The surface covered by this antibody Fv comprised two helical stretches and the neighbouring loops, one of them carrying a pair of aspartates. It belonged to RAD52 motif-containing protein 1 from Percomorphaceae, possibly represented here by a single domain. Nothing was measured at the bench: all structures and outcomes were computed predictions.

Target sequence: MEAEVVDFRVPVESNKTVLVWDIPPTHGEAHIHAQLHAVFSSFGPVYLLKVSPNAPLHPPGFYALIKFFSAAHAAAAQRITDGRPLLDDSPLKTQ

Starting Fv: VH: EVQLVESGGGLVQPGGSLRLSCAASGFDISGYRIHWVRQAPGKGLEWVASINASRGTTYYADSVKGRFTISADTSKNTAYLQMNSLRAEDTAVYYCARGSIGFSLTLAYWGQGTLVTVSS VL: DIQMTQSPSSLSASVGDRVTITCRASQSIEIFLAWYQQKPGKAPKLLIYSASRLQSGVPSRFSGSRSGTDFTLTISSLQPEDFATYYCQQAYSSPLTFGQGTKVEIK

Predicted starting complex, target first:
């Protein structure tokens, strides 16, 4: 039994945040960060970009949170990037 | 400093073969898609082929499909273009180029080019 | 295949002029459009990626814009080093395709 799950909120600014998930572990975290920063900065100013490894119980890989200053930019980024093989041959998964 | 250096160009007869090399330095090709783009004398740019150097996934222009083979040797940090059954219309300067970080189909870095002349 | 129709094929301009080059995609390519500059005997150089983003080291007089499938490269005040041939390229899918080029010449 897990002691607790501390962060279960969906922040008010979630409409300014794009989640990228199921990122393959073919490259290191710094390389993935640079790739995602280049892609997502094309839609507008990025406030925060954090790449994190998957939890130990999940397959190896990464996820990322990208927060924009603008909800409109986040929405455009999510719509245009989802399903596209932007980083390499694997379709990008965004929500 | 990112550099790409092409070699292996030259004069060849129709039906002949050549192998071009693209030696990379200042980055590891295994992190990028490598492209060949050609330019016939006085003409525009024509994309030829690309490879994901780590996965080996390749794409070819219809004009070269079945005749040209792109490959990569990550241990030598080098990509190759094997060109067979060459034709006069293959005469061009051949550039290798690296995809941009985050944008594998945008060509951020280019070599100086190597000339291939296919003539009787 | 996605065709890129670039216009004009050539233009003459003076130093200080505002220059506009256009490129139209035969289908939607979203923002995935690049602009290159090429000088005689040299490799192309990336200027603009993602339709409007300036590549590092490129002067701010270069800008790119998009309206649907119509894309524009603008040089706000032409400099002597800007006399070159310019190409658009869709970076949406393979096969990559280029416009036919626009030669910018001194008047």
């Amino acid at each position: 039994m897990e002691a607790e799950v501390v962060d279960f909120r969906v922040p008010v600014e979630s409409n300014k945040t794009v989640l990228v998930w199921d990122i393959p572990p073919t490259h290191g975290e710094a390389h993935i960060h640079a790739q995602l920063h280049a892609v997502f900065s094309s839609f507008g100013p990025v406030y925060l970009l954090k790449v994190s490894p998957n939890a130990p119980l999940h397959p190896p890989g990464f996820y990322a949170l990208i927060k924009f200053f603008s909800a409109a930019h986040a929405a455009a980024a999510q719509r245009i990037t989802d399903g596209r093989p932007l980083l390499d041959d694997s379709p990008l998964k965004t929500q | 400093e990112v550099q790409l250096v092409e070699s292996g160009g030259g004069l060849v007869q129709p039906g002949g073969s050549l192998r071009l090399s693209c030696a990379a330095s200042g980055f590891d090709i295994s992190g990028y898609r490598i492209h060949w783009v050609r330019q016939a004398p006085g003409k525009g740019l024509e994309w030829v082929a690309s490879i994901n150097a780590s996965r080996g996934t390749t794409y070819y222009a219809d004009s070269v499909k079945g005749r040209f083979t792109i490959s990569a040797d990550t241990s030598k940090n080098t990509a190759y273009l094997q060109m067979n059954s060459l034709r006069a219309e293959d005469t061009a300067v051949y550039y290798c180029a690296r995809g941009s970080i985050g944008f594998s189909l945008t060509l951020a870095y280019w070599g100086q080019g190597t000339l291939v002349t296919v003539s009787s | 295949d996605i065709q890129m129709t670039q216009s004009p094929s050539s233009l003459s301009a003076s130093v200080g002029d505002r220059v506009t080059i256009t490129c139209r995609a035969s289908q939607s390519i979203e923002i995935f459009l690049a602009w290159y500059q090429q000088k005689p005997g040299k490799a192309p150089k990336l200027l603009i990626y993602s339709a409007s983003r300036l590549q590092s080291g490129v002067p701010s007089r270069f800008s790119g814009s998009r309206s649907g499938t119509d894309f524009t490269l603008t040089i706000s005040s032409l400099q002597p080093e800007d006399f070159a041939t310019y190409y658009c390229q869709q970076a949406y899918s393979s096969p990559l395709t280029f416009g036919q080029g626009t030669k910018v010449e001194i008047k």

The prefixes H: and L: mark the binder's heavy and light chains, each numbered sequentially; unprefixed residues, including histidines H27 and H31, are the target's. Initially, the heavy chain met the helix from H31 to V39 and the acidic D88 and D89, while the light chain covered S41 to F43 and R79 to L86. Each design was built on, and compared with, the incumbent, the best so far.

## Design 1

When H:R33L and H:G102T were applied, predicted binding fell sharply. H:R33 had formed a salt bridge with D89, and H:G102 had grazed Q35, V39 and L86. Leucine cannot pair with a carboxylate, and threonine may have crowded the helix, but the model found no reliable placement to test either idea.

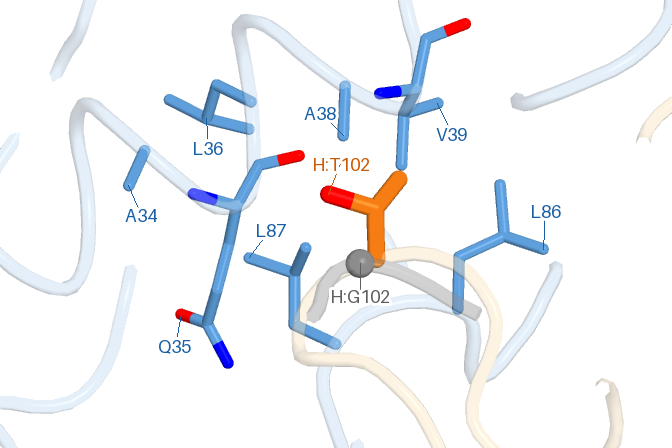
H:G102T, laid onto the earlier design's pose near Q35, V39 and L86, with the old side chain gray, the new one orange and target residues blue. Each close-up shows one of several predicted models, with close polar atoms joined by dashes; only those that persist from model to model count as bonds in the text.

## Design 2

For the binder carrying H:S30K, H:Y32V and L:Y92L, predicted association was strongly disfavored. H:K30 lost serine's faint contact with H27, and H:V32 lost tyrosine's packing on H31. L:L92 still lay against R84, but without the former hydrogen bonds. Both aromatic rings may have mattered, although L:F32, L:S50 and L:R53 also lost contacts.

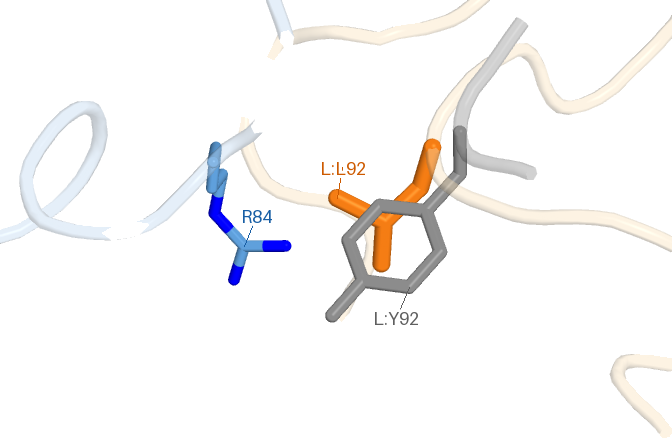
L:Y92L beside R84.

## Design 3

Once H:N52D, L:R53N and L:Y92T were introduced, the Fv became a much weaker binder in the model. H:N52 had hydrogen-bonded to D89; aspartate put a probably repulsive negative charge there. The shorter L:N53 touched S42 but no longer reached S41, and L:T92 hydrogen-bonded to R84 without packing against it.

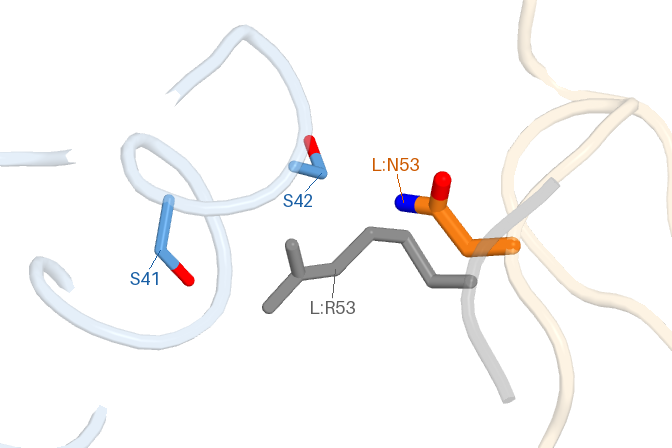
L:R53N beside S41 and S42.

## Design 4

With H:G31D, H:Y32R and L:Y49Q applied, predicted binding went down. H:D31 improved on glycine's glancing contacts, resting against H27 and H31 and hydrogen-bonding to H27. However, H:R32 only skimmed H31, framework residue L:Q49 lost a marginal contact with S42, and L:R53 stopped packing on S41 and S42. These losses apparently outweighed the gain.

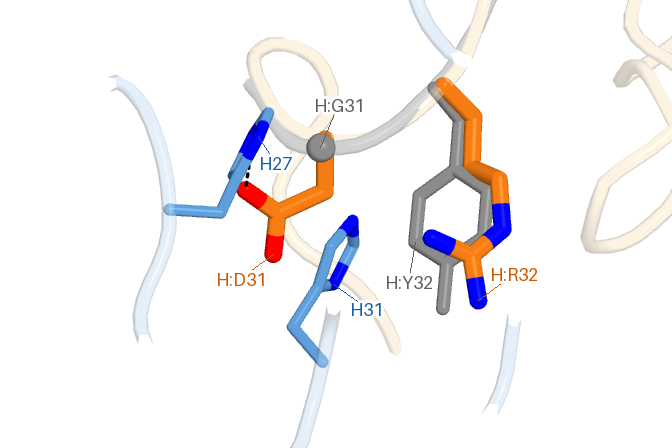
H:G31D and H:Y32R beside H27 and H31.

## Design 5

For the binder carrying H:G31L, H:S100A and H:L105W, predicted association was favored, making it the incumbent. H:L31 settled against H27 and H31, which glycine had scarcely reached. In CDR-H3, H:W105 gained a hydrogen bond to the P85 backbone, something a leucine side chain cannot offer, while position H:100 still made no lasting contact. H:S104 also gained a bond to the L86 backbone, and L:Y92 lost one to R84. The larger side chains plausibly helped, though neither was tested alone.

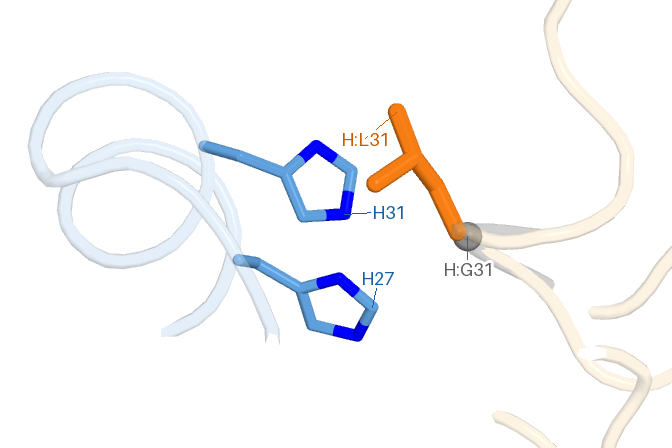
H:G31L beside H27 and H31.

## Design 6

Once H:S30D and H:S104P were introduced, the Fv became a tighter predicted binder and the new incumbent. H:D30, like serine, only brushed H27. H:P104 exchanged serine's hydrogen bonds to the L86 and L87 backbone for packing against L86. Proline may have stiffened CDR-H3 in a suitable shape, but the contacts alone did not explain the gain.

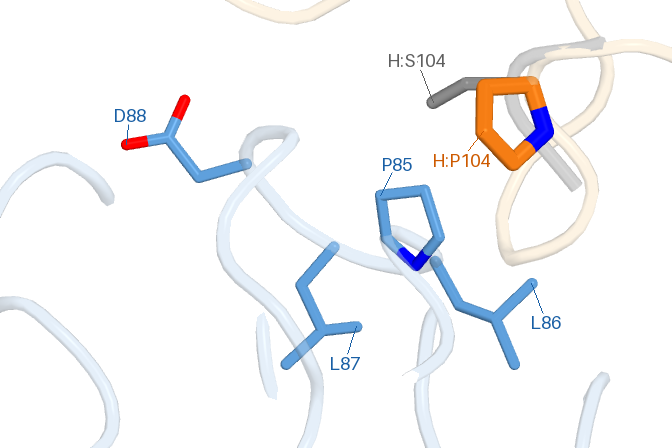
H:S104P beside P85, L86, L87 and D88.

## Design 7

When H:I34M and H:I101L were applied, predicted binding stayed flat, and the incumbent remained. Position H:34 made no persistent target contact with either residue. H:L101 kept isoleucine's packing on A34 and Q35 but let go of H31, suggesting that either aliphatic shape suited this helix face.

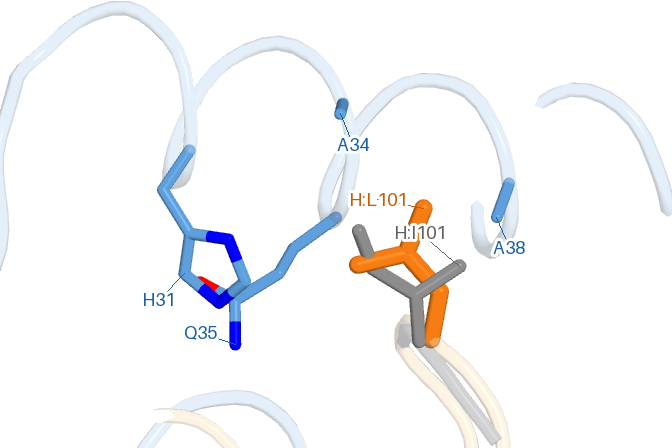
H:I101L beside H31, A34, Q35 and A38.

## Design 8

For the binder carrying H:L31F, H:F103L and L:F32I, predicted association was heavily disfavored. The docking became too uncertain to assign new contacts. Previously H:L31 had covered H27 and H31, H:F103 had covered A38 and V39, and L:F32 had spanned I80, R84 and L86. Smaller, branched side chains may have left the latter two patches underfilled.

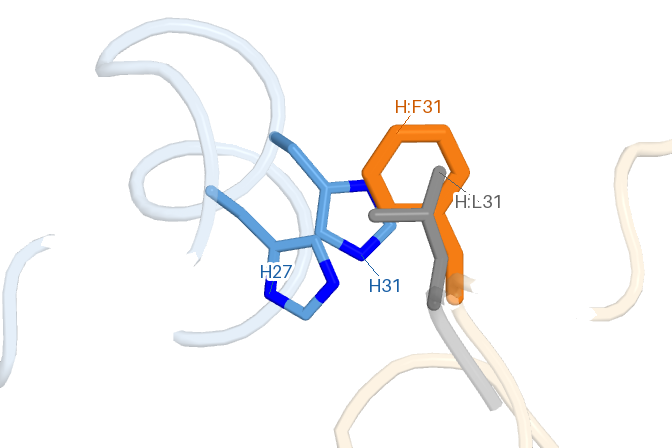
H:L31F beside H27 and H31.

## Design 9

Once H:L31F and L:R53L were introduced, the Fv was predicted to bind neither more tightly nor more weakly, leaving the incumbent in place. H:F31 covered both histidines as leucine had, and H:D30 gained a hydrogen bond to H27. L:L53 retained packing on S42 but lost S41, and L:S50 lost its bond to S42. The apparent tolerance of H:F31 pointed to the other mutations as the likelier trouble in design 8.

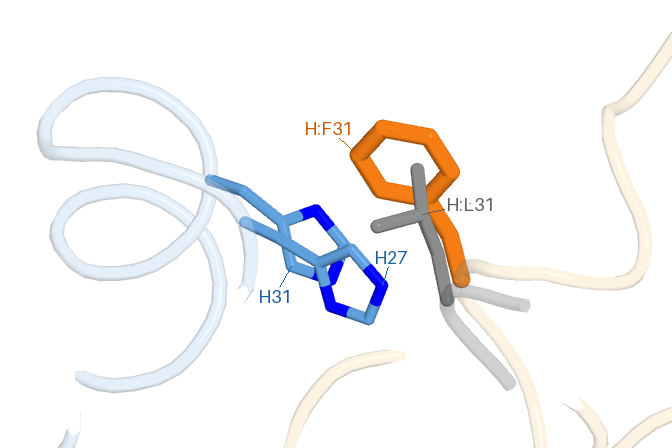
H:L31F beside H27 and H31.

## Design 10

With H:D30Q, H:R55H and H:G102S applied, predicted binding dropped steeply, and no dependable pose emerged. H:D30 had lain at the edge of H27, while H:R55 had hydrogen-bonded to S90 and the D88 backbone. Histidine, shorter and mostly neutral, probably suited that acidic loop less well. Serine also added bulk where glycine had sat close to the helix.

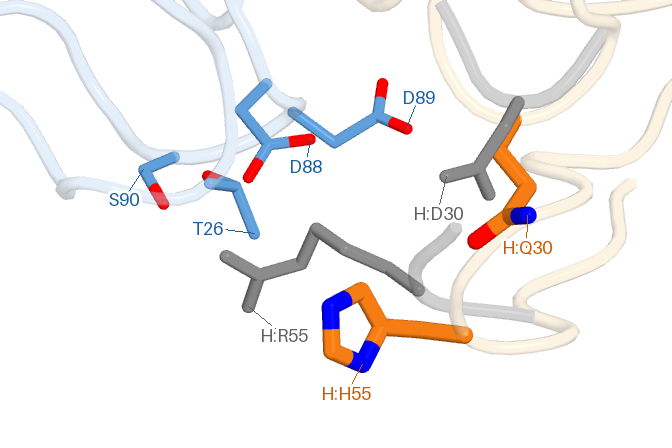
H:R55H and H:D30Q, laid onto the earlier design's pose, with T26, D88, D89 and S90.

## Design 11

For the binder carrying H:Y32R and L:Y49H, predicted association was far less favorable. The tyrosines had rested on H31 and lightly touched S42, respectively; their replacements could not be placed with confidence. As in design 4, losing the ring against H31 was a plausible cause, but position H:32 had again changed together with L:49.

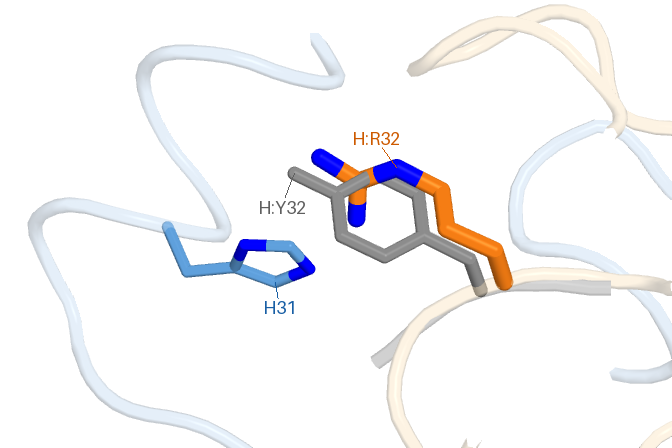
H:Y32R beside H31.

## Design 12

Once H:R55H and H:I101Y were introduced, the Fv became a far weaker predicted binder. H:H55 abandoned arginine's contacts with D88 and S90 and merely grazed D89. H:Y101 kept H31 and Q35 but lost A34. Reduced reach into the acidic loop, a poorer fit on the helix, or both could have been responsible.

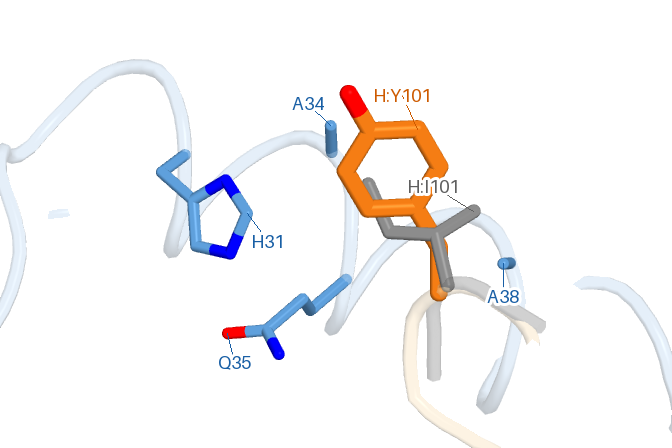
H:I101Y beside H31, A34, Q35 and A38.

## Design 13

When H:G102Q, H:F103N and L:F32M were applied, predicted binding declined. H:Q102 extended well beyond glycine to take over A38 and V39 from H:F103, whose replacement lay against L86. L:M32 held R84 and L86 but lost I80. Flexible or polar side chains seemed poorer covers for these nonpolar patches, and a new salt bridge from H:R33 to D88 did not compensate.

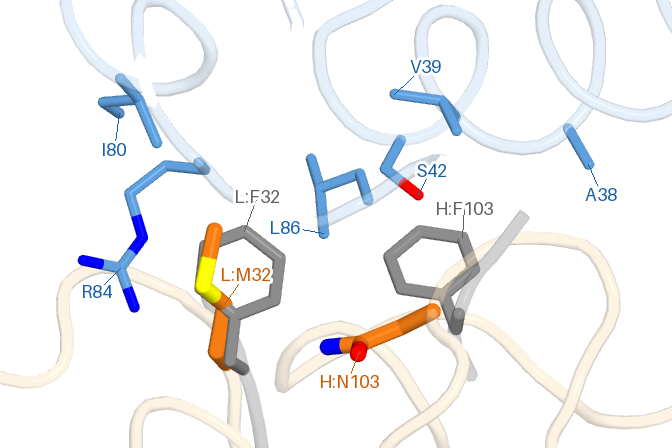
L:F32M and H:F103N with A38, V39, I80, R84 and L86.

## Design 14

For the binder carrying H:Y32H, L:S50V and L:Y92R, predicted association was disfavored. H:H32 made only slight contact with H31, and L:V50 could not reproduce serine's hydrogen bond to S42. L:R92 still packed against R84 but lost the backbone hydrogen bond and brought like charges together, probably at a cost. The salt bridge from L:E30 to R79 also disappeared.

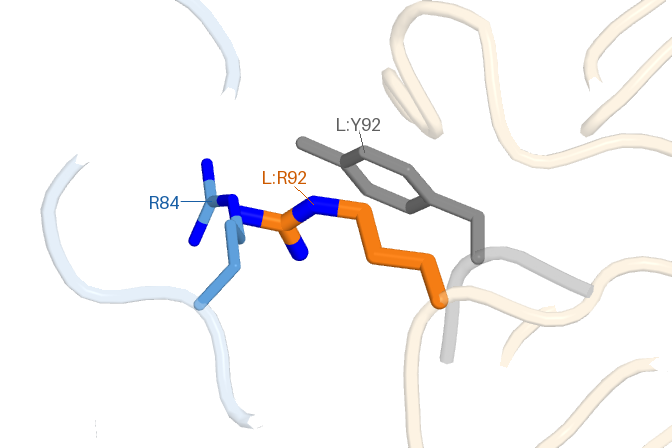
L:Y92R beside R84.

## Design 15

Once H:N52S, H:I101L and L:S94T were introduced, the Fv became a tighter binder in the model and replaced the incumbent. H:S52 hydrogen-bonded to D88, whereas asparagine had engaged D89. H:R33 now lay against both aspartates and added a salt bridge to D88, although H:R55 lost its bond to S90. H:L101 again gave up H31, and position L:94 remained without a stable contact. Since H:I101L had appeared neutral in design 7, the small serine making room at the acidic loop was the likeliest, though unproven, explanation.

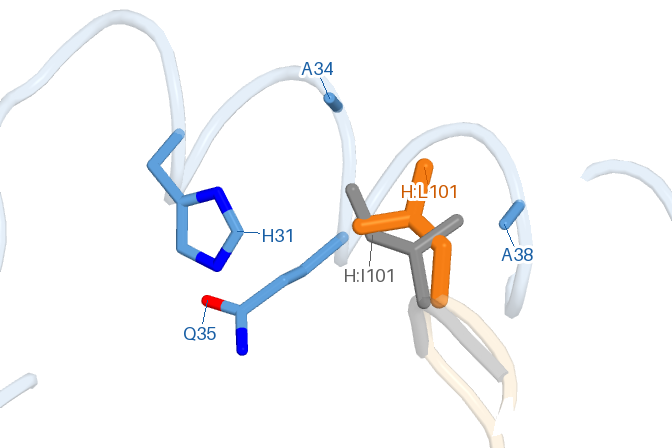
H:I101L beside H31, A34, Q35 and A38.

## Design 16

With H:L31S and L:Y92D applied, predicted binding went down. H:S31 scarcely reached H27 and H31, losing leucine's packing and its backbone hydrogen bond to H31. L:D92 formed a salt bridge with R84 in place of tyrosine's packing and backbone bond. Complementary charge apparently could not offset the combined loss of contact surface.

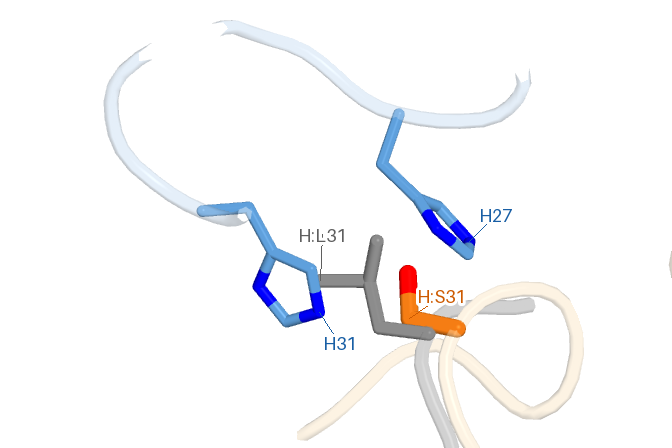
L:Y92D's partner mutation, H:L31S, beside H27 and H31.

## What the target favored

Design 15 was the best overall, with a confidently modelled interface and much stronger predicted binding than the start. It carried H:S30D, H:G31L, H:N52S, H:S100A, H:I101L, H:S104P, H:L105W and L:S94T.

Final Fv: VH: EVQLVESGGGLVQPGGSLRLSCAASGFDIDLYRIHWVRQAPGKGLEWVASISASRGTTYYADSVKGRFTISADTSKNTAYLQMNSLRAEDTAVYYCARGALGFPWTLAYWGQGTLVTVSS VL: DIQMTQSPSSLSASVGDRVTITCRASQSIEIFLAWYQQKPGKAPKLLIYSASRLQSGVPSRFSGSRSGTDFTLTISSLQPEDFATYYCQQAYSTPLTFGQGTKVEIK

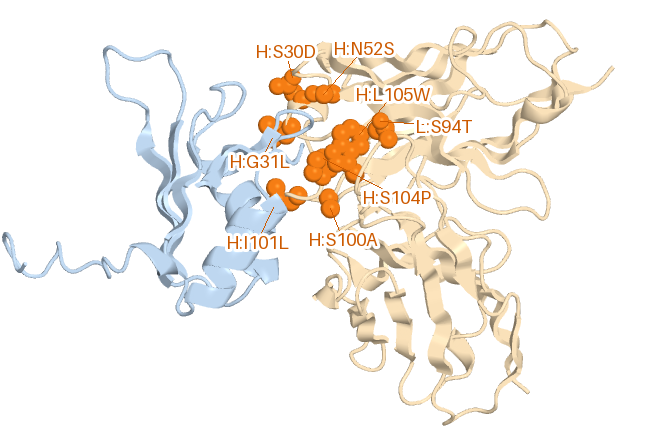
The whole final complex, with the target pale blue, the binder pale orange and side chains that differ from the start as orange spheres.

At D88 and D89, the predictions favored arginines at H:33 and H:55, supported by neutral hydrogen-bonding side chains at H:S52, H:T57 and H:Y59. Against H27 and H31, they favored leucine or phenylalanine at H:31, with tyrosine at H:32. The adjoining helix suited leucine or isoleucine at H:101, glycine at H:102 and phenylalanine at H:103, while H:P104 and H:W105 fitted the loop around P85 and L86.

On the light chain, the favored arrangement placed aromatic L:F32 and L:Y92 around R84, acidic L:E30 opposite R79, and L:I31 against F43. Position L:53 appeared to tolerate leucine as well as arginine.

Because mutations always came in groups, individual preferences remained inferences. Taken together, the predictions argued against putting like charges beside D89 or R84, shortening the arginines at the acidic loop, adding a side chain at H:102, and replacing the aromatic residues at H:32, H:103, L:32 and L:92.